Interviewer: The starting design is a nanobody against a bacterial MmcQ/YjbR family DNA-binding protein.

The target sequence is MDLERARRFALSLPEAAEAPHFNYTSFRVAGKIFATAPPEGTHLHVFVDEEQREAALAIEPGFLEKLHWGKQVLGLRVTLAKAKPKFVESLLRQAWARKAPKRLL

The nanobody sequence is QVQLVESGGGLVQAGGSLRLSCAASGSISGSYMTGWYRQAPGKQRELVAAIVVAGDIFYADSVKGRFTLSRDNAKNTVYLQMNSLKPEDTAVYYCNVNAYKTYWGQGTQVTVSS

The two are predicted to dock like this:
């Protein structure tokens, strides 16, 4: 899949918004980031919890890896060119749900 | 809200079979992942088998060829057929449904004696 498809799906989620985050694009709900995209357009960062991350890595190791920030793991790094679109869209929905206000769930 | 109730656990000899059922109180046909986790004492919960949004079925390497996951959408029920059971399959098995929220069952104990 490409970044534009991921962007359209992220913005289709209730009250999702796009905003700059340093040189990255961010996707937010209620001001909270659930995903980011580096400027190269080749990867997506999806901020799922540890259990969701470990399940996704077991299911789709071919296009997913841990997203590291120093010694912390913040979520998943997606290689968009290899990604299965419906699987990435499910990750985006999971990440959005973790940040969404209760009234949207 | 979806409530999940597991059944079918129990004590079985090595080489035996069990069929776990997970009945959902509402439709699970729209979920993007439905399956089973297990947790042995002192260990982390691990994914055993799942039906994912594209219709693919994932199995952990430790259970491939022995376990079969299926779903009956009319009954809102997911099944895990477990064959050729080993003592290392002993765990509490949890049904899990991922939609916009994550739903868990209470767990059902599976004990495989040698």
């Amino acid at each position: 899949m490409d970044l534009e498809r991921a962007r359209r799906f992220a913005l289709s989620l209730p009250e999702a918004a796009e905003a700059p985050h340093f040189n990255y694009t961010s996707f937010r709900v209620a001001g909270k980031i659930f995903a980011t995209a580096p400027p190269e357009g080749t990867h997506l960062h999806v901020f799922v919890d540890e259990e969701q991350r470990e399940a996704a890595l077991a299911i789709e190791p071919g296009f997913l890896e841990k997203l590291h920030w120093g010694k912390q793991v913040l979520g998943l790094r997606v290689t968009l060119a290899k990604a299965k679109p419906k699987f990435v869209e499910s990750l985006l929905r999971q990440a959005w749900a973790r940040k969404a206000p209760k009234r949207l769930l | 809200q979806v409530q999940l109730v597991e059944s079918g656990g129990g004590l079985v000899q090595a080489g035996g079979s069990l069929r776990l059922s997970c009945a959902a109180s509402g439709s699970i046909s729209g979920s993007y992942m439905t399956g089973w986790y297990r947790q042995a004492p002192g260990k982390q919960r691990e994914l055993v088998a799942a039906i994912v949004v594209a219709g693919d079925i994932f199995y952990a390497d430790s259970v491939k060829g022995r376990f079969t996951l299926s779903r009956d959408n009319a009954k809102n029920t997911v099944y895990l057929q477990m064959n050729s059971l080993k003592p290392e399959d002993t765990a509490v098995y949890y049904c899990n449904v991922n939609a916009y929220k994550t739903y868990w069952g209470q767990g059902t104990q599976v004990t495989v004696s040698s």

How does it sit?

Designer: All structures and binding effects here are predicted by computation, not measured in a laboratory. Numbering runs sequentially along each chain, without an antibody scheme.

The binder lies against a mostly helical surface. Its CDR2 residues V52 and F58 and framework L47 gather around target I59, while its V53 meets target K86 and F87. Binder D56 forms a salt bridge with target K84, and binder R45 forms one with target E51. In CDR1, Y32 rests on target S90 and R93, and in CDR3, Y100 reaches target L105.

Interviewer: What does D56E+F58Y do?

Designer: Binder D56 pairs with target K84 near the like-charged E60, and binder F58 covers target A58 and I59. Predicted affinity is essentially unchanged, so the start remains the running best. Both new residues keep those contacts, probably because the charge and the ring survive.

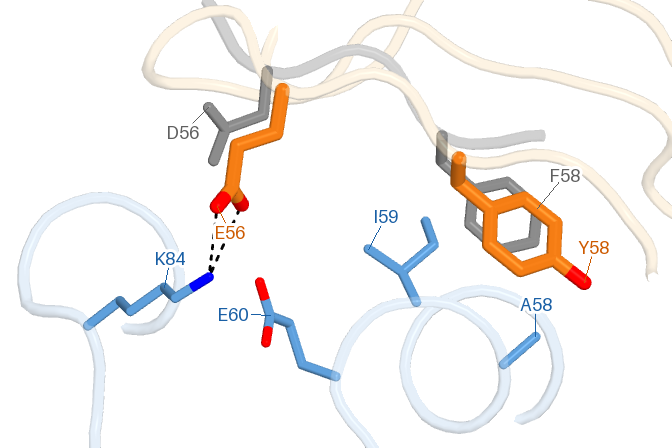
D56E+F58Y beside target A58, I59, E60 and K84, with old side chains gray, new ones orange and target residues blue. The close-ups each come from a single predicted structure, whose polar contacts are dashed; the description keeps to bonds found in a majority of the models.

Interviewer: And Y32I, in CDR1?

Designer: The tyrosine lies against target S90 and R93. The substitution is computed to be about neutral and is not kept. Isoleucine trades target R93 for Q94, and binder V52 picks up target F87, which suggests the ring is dispensable.

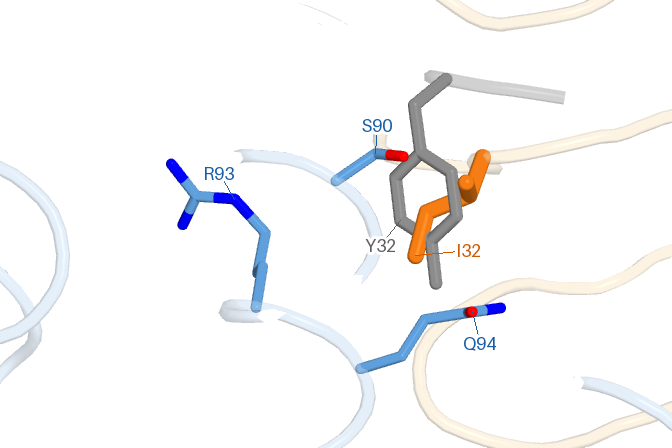
Y32I with target S90, R93 and Q94.

Interviewer: What about F58I+Y100R?

Designer: These rings touch target A58 and I59, and target L105, respectively. Predicted affinity falls sharply. The variant has no reliable pose, so its contacts cannot be read. Losing two separate aromatic contacts may be too much.

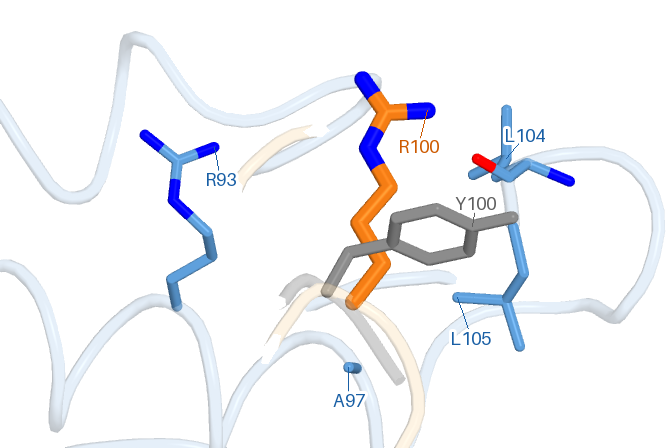
Y100R, laid onto the earlier design's pose, near target R93, A97, L104 and L105.

Interviewer: How does S31A+Y32L+M33I+N98L fare?

Designer: Only binder Y32 is well engaged beforehand. Binder S31 has no steady partner, M33 grazes target A55 and I59, and binder N98 grazes target Q94. The variant is computed to be favorable and becomes the running best.

Binder L32 now nestles against target F87, L91 and Q94, and binder L98 meets target E51. The binder's V52, V53 and Y100 gain target F87, S90 and A97, respectively. Better nonpolar packing is a likely reason, though no single substitution can take the credit.

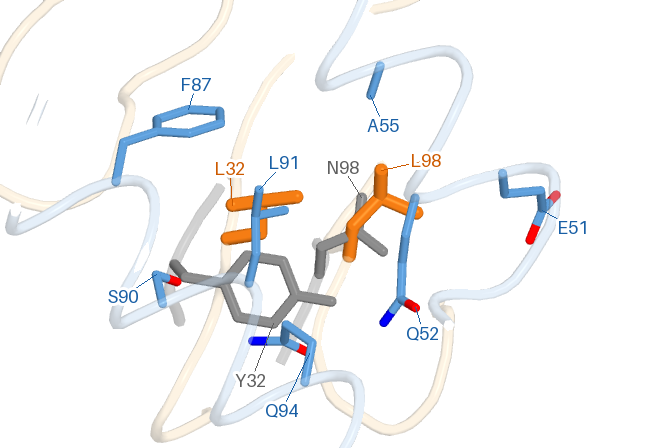
Y32L and N98L, with the old binder laid onto the new pose, among target E51, F87, S90, L91 and Q94.

Interviewer: From there, what happens with Y100G?

Designer: The tyrosine lies on target A97 and L105, and its backbone hydrogen-bonds to target Q94. Predicted affinity falls steeply. Glycine keeps the backbone bond but loses the packing, and binder L32 loses target L91. Leaving those nonpolar surfaces uncovered probably explains the cost.

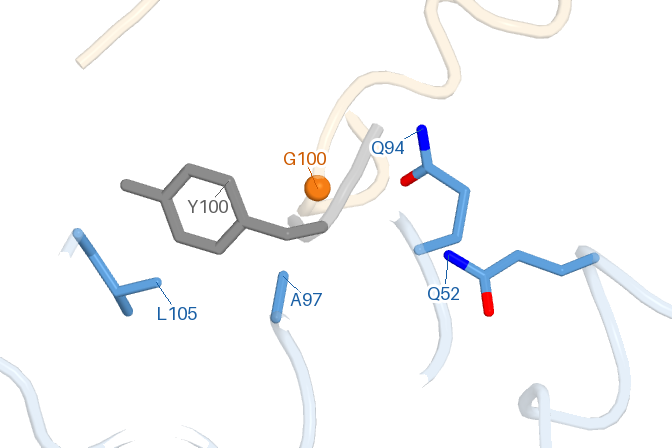
Y100G with target Q52, Q94, A97 and L105.

Interviewer: What about V52L+A54S in CDR2?

Designer: Binder V52 touches target I59 and F87, and binder A54 touches target K86. The pair is computed to be unfavorable. Both replacements keep their partners, but binder V53 loses target F87, perhaps because the larger leucine displaces the loop.

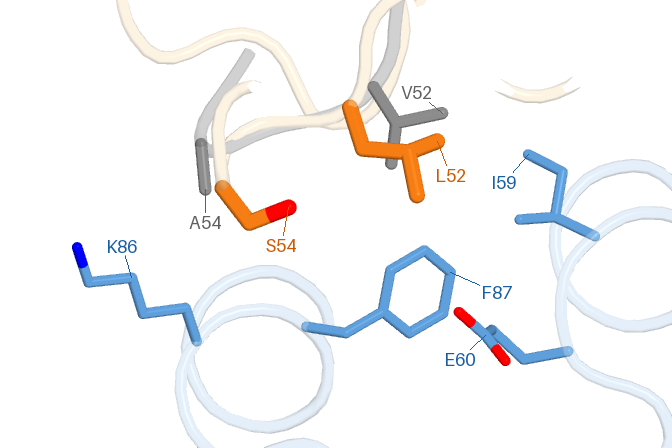
V52L+A54S beside target I59, E60, K86 and F87.

Interviewer: And I33M+L98K?

Designer: Binder I33 brushes target A55 and I59, while binder L98 rests on target E51. There is a large fall in predicted affinity, and no dependable pose emerges. Lysine might look like a natural partner for that glutamate, but nothing here supports a salt bridge, and either substitution could be responsible.

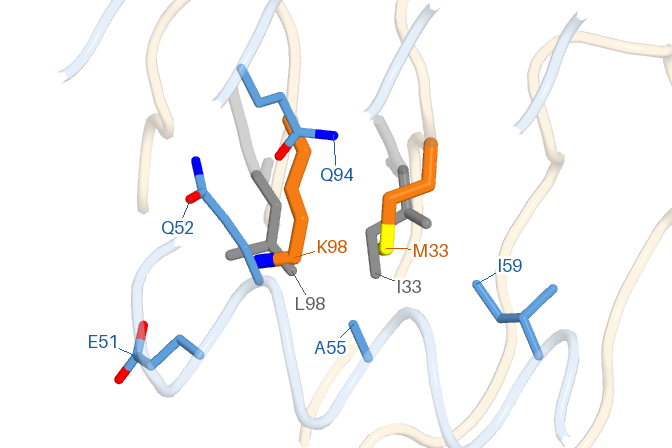
I33M+L98K with target E51, Q52, A55, I59 and Q94.

Interviewer: What comes of G30P+A31S+F58Y+L98Y?

Designer: Binder G30 makes a backbone hydrogen bond to target Q94, and binder A31 skims target S90 and Q94. Binder F58 covers target A58 and I59, and binder L98 meets target E51. The set is computed to be strongly unfavorable.

Binder Y58 keeps its partners and Y98 adds target Q52 and A55, but binder positions 30 and 31 disengage and V53 loses target F87. Proline restricts the backbone and may distort CDR1, though its effect is not isolated.

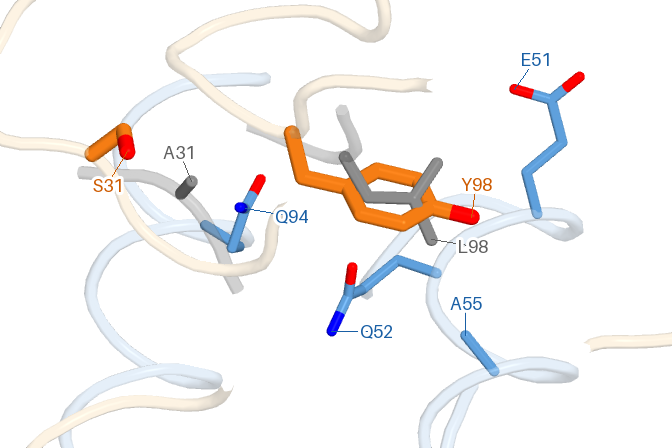
L98Y and A31S near target E51, Q52, A55 and Q94.

Interviewer: What does T102P do in CDR3?

Designer: The threonine hydrogen-bonds to target E51. Predicted affinity holds roughly level, and the running best keeps threonine. Proline leans on the same glutamate without bonding, so that hydrogen bond seems to contribute little.

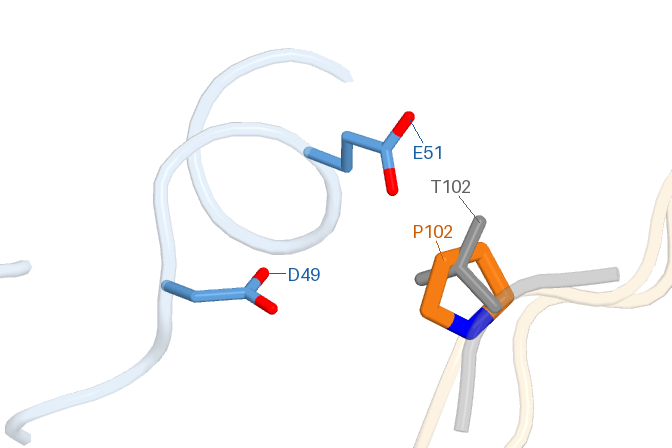
T102P beside target D49 and E51.

Interviewer: How about V53D+A54D+F58L+Y100L?

Designer: In that order, the old residues touch target F87 and S90; K86; A58 and I59; and Q94, A97 and L105. Predicted affinity falls a long way, and the binder cannot be placed with confidence. Two new carboxylates near a partly nonpolar surface could be costly, as could losing both rings.

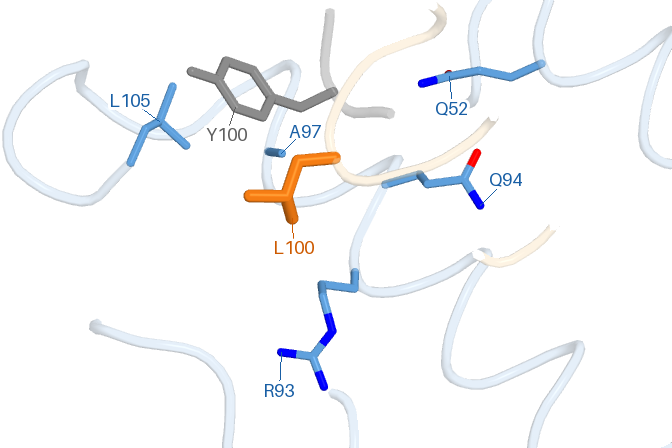
Y100L with target Q52, R93, Q94, A97 and L105.

Interviewer: And V52S by itself?

Designer: The valine sits against target I59 and F87. Predicted affinity rises sharply, making this the running best. Serine keeps both contacts and adds a hydrogen bond to target E60. Binder I33 settles onto target A55, A56 and F87, although binder L47 leaves target I59. A small hydroxyl-bearing side chain probably satisfies the carboxylate while letting its neighbors approach.

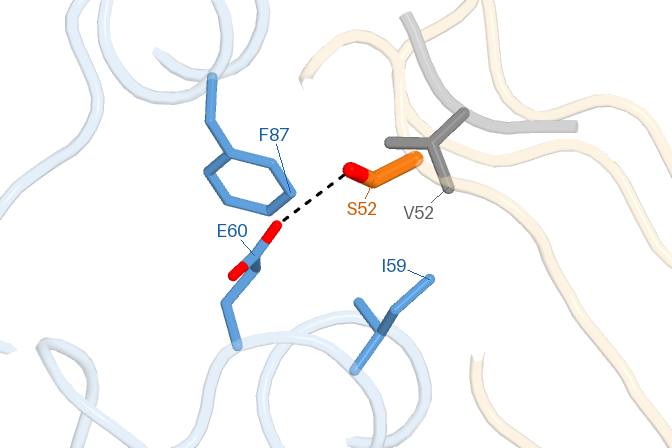
V52S among target I59, E60 and F87.

Interviewer: What does A54F+Y100W do on that background?

Designer: Binder A54 now touches target K84, and binder Y100 touches target A97. This variant is computed to be highly unfavorable. Phenylalanine reaches target K86 and F87, and tryptophan meets target L105 with a backbone bond to Q94. However, binder S52 loses its bond to target E60, and binder S52 and I33 both lose target F87. The added bulk may pry that region apart.

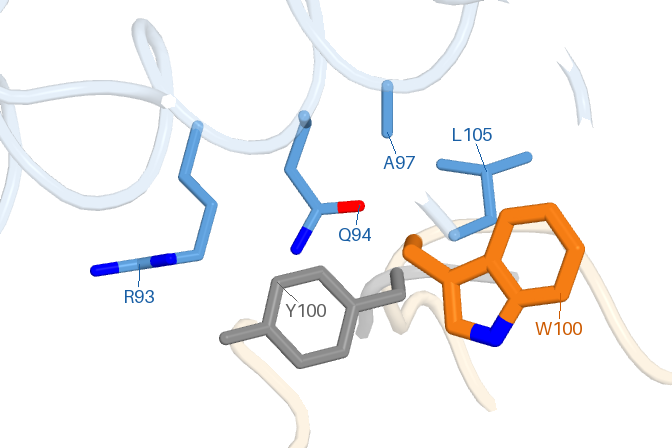
Y100W near target R93, Q94, A97 and L105.

Interviewer: What about A99I+Y100L?

Designer: Binder A99 only grazes target Q94, next to the tyrosine on target A97. Predicted affinity falls. Isoleucine remains marginal, leucine touches target R93 and A97, and binder L98 gains target Q94, while binder I33 loses target F87. These mixed changes do not clearly explain the result.

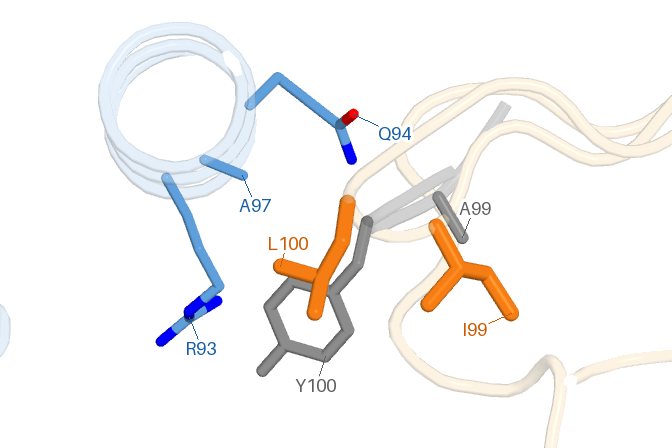
A99I+Y100L with target R93, Q94 and A97.

Interviewer: How does D56Y+I57T+F58R+T102V turn out?

Designer: Binder D56 bridges to target K84, and binder F58 covers target A58 and I59. The binder's I57 and T102 lightly touch target I59 and E51, respectively. The combination is computed to be very unfavorable, with no trustworthy pose. Removing a salt bridge while putting charge on a nonpolar patch is a plausible cause.

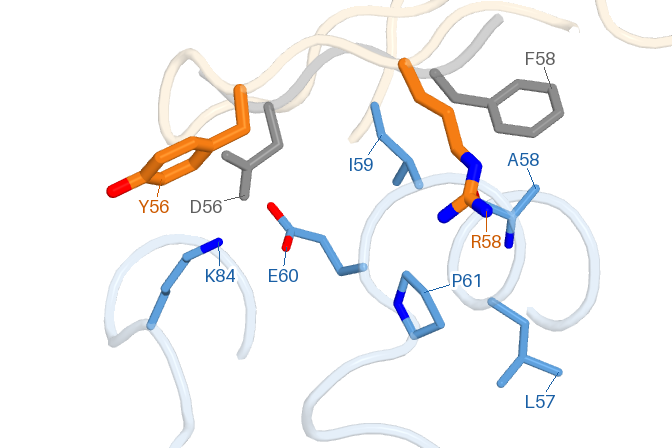
D56Y and F58R beside target A58, I59, E60 and K84.

Interviewer: And D56L alone?

Designer: The aspartate touches both target K84, which attracts it, and target E60, which repels it. With leucine, predicted affinity falls heavily. The new side chain meets target I59, while binder S52 loses both that residue and its bond to target E60. Since glutamate is tolerated earlier, the salt bridge seems to outweigh the repulsion and may hold CDR2 in place.

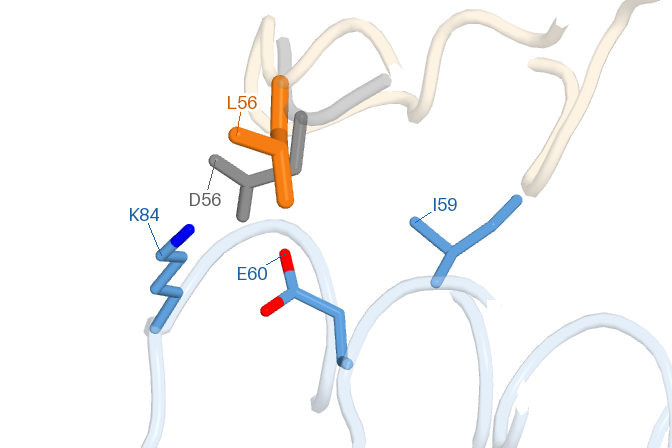
D56L with target I59, E60 and K84.

Interviewer: What happens with Y100G+K101L?

Designer: Binder Y100 rests on target A97, and binder K101 has no steady partner. The pair is computed to be favorable and becomes the running best. Glycine bonds through its backbone to target Q94, and leucine brushes target Q94, A97 and L105. Binder L32 gains a backbone bond to target S90, binder R45 bridges to target E51, and binder L47 meets target A55.

Y100G alone is strongly unfavorable in the earlier prediction, so leucine may partly cover the surface that tyrosine vacates. This background also carries V52S, however, so leucine's role is not isolated.

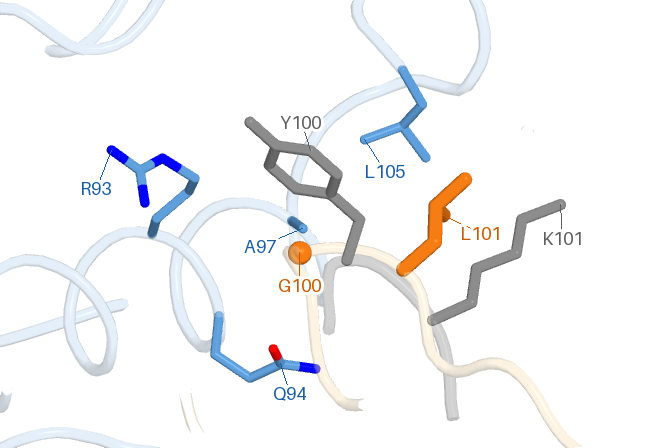
Y100G+K101L near target R93, Q94, A97 and L105.

Interviewer: What about A31N+A50T+V53M+G100N?

Designer: The two alanines skim target S90 and I59, respectively. Binder V53 lies on target K86 and F87, and binder G100 bonds to target Q94. Predicted affinity falls greatly.

Binder N31 and M53 find no steady partner, T50 stays marginal, and N100 swaps the backbone bond for contact with target R93 and A97. The hydrogen bonds to target S90 and E60 also go, as does binder L47's contact with target A55. Such scattered losses suggest the whole binder shifts.

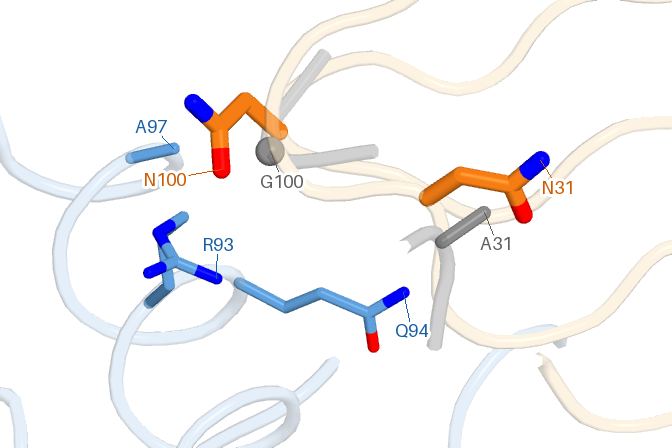
G100N and A31N with target R93, Q94 and A97.

Interviewer: And A99S+G100F?

Designer: Both old residues face target Q94, alanine grazing it and glycine bonding to it. The variant is computed to be unfavorable. Phenylalanine reaches target W96, A97 and L105, and binder S99 and L98 form backbone bonds to target Q94. Yet binder L32 loses its bond to target S90, and the binder's L47 and L98 lose target A55 and Q52, respectively. The local gains apparently cost fit elsewhere.

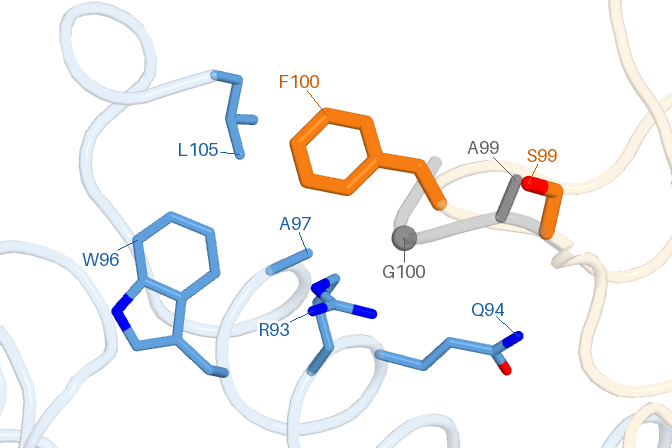
A99S+G100F beside target Q94, W96, A97 and L105.

Interviewer: What does F58L+A99H do?

Designer: The phenylalanine covers target A58 and I59, and the alanine just reaches target Q94. Predicted affinity falls. Both replacements keep those partners, and the binder's L98 and W104 gain hydrogen bonds to target Q94 and E51, respectively. But binder R45 loses its salt bridge, and L47 leaves target A55. Leucine may cover the patch less well than a ring, though histidine could also contribute.

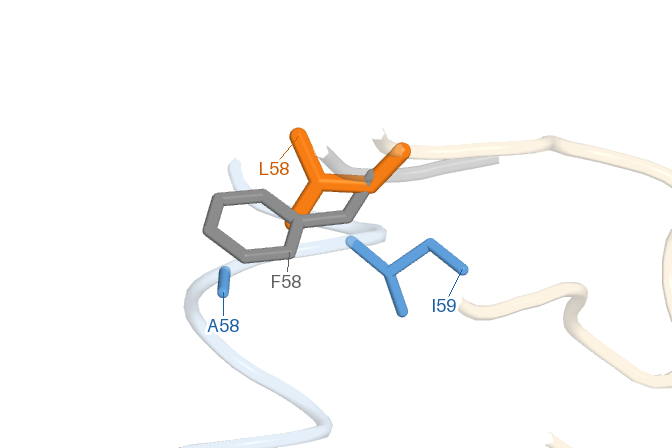
F58L against target A58 and I59.

Interviewer: Which design is best overall?

Designer: It carries S31A+Y32L+M33I+V52S+N98L+Y100G+K101L. Its predicted affinity is far above the start's, and its interface is modelled with confidence.

Its sequence is QVQLVESGGGLVQAGGSLRLSCAASGSISGALITGWYRQAPGKQRELVAAISVAGDIFYADSVKGRFTLSRDNAKNTVYLQMNSLKPEDTAVYYCNVLAGLTYWGQGTQVTVSS

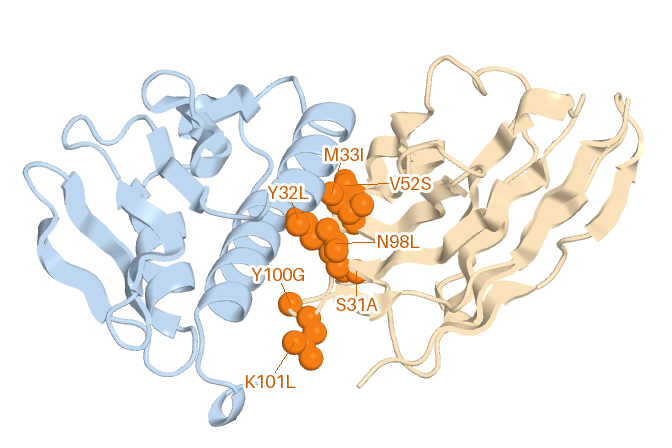
The whole final complex, with the target pale blue, the binder pale orange and side chains that differ from the start as orange spheres.

Interviewer: So what does this target want from a binder?

Designer: The predictions favor a compact, largely nonpolar center. That means binder L32 against target F87 and L91, binder I33 against target A55, A56 and I59, binder V53 against target K86 and F87, and an aromatic ring at binder position 58 over target A58 and I59.

They also favor well-placed polar partners: serine at binder position 52 for target E60, an acid at binder position 56 for target K84, and framework R45 for target E51. In CDR3, they favor G100 bonding to target Q94 when L101 accompanies it.

They disfavor removing the acid at binder position 56 or leaving target A97 and L105 uncovered. On the less direct evidence of combined substitutions, they also disfavor extra bulk at binder positions 52 to 54, acids at 53 and 54, and proline at 30. A new contact is best judged by what it costs across the rest of the modelled interface.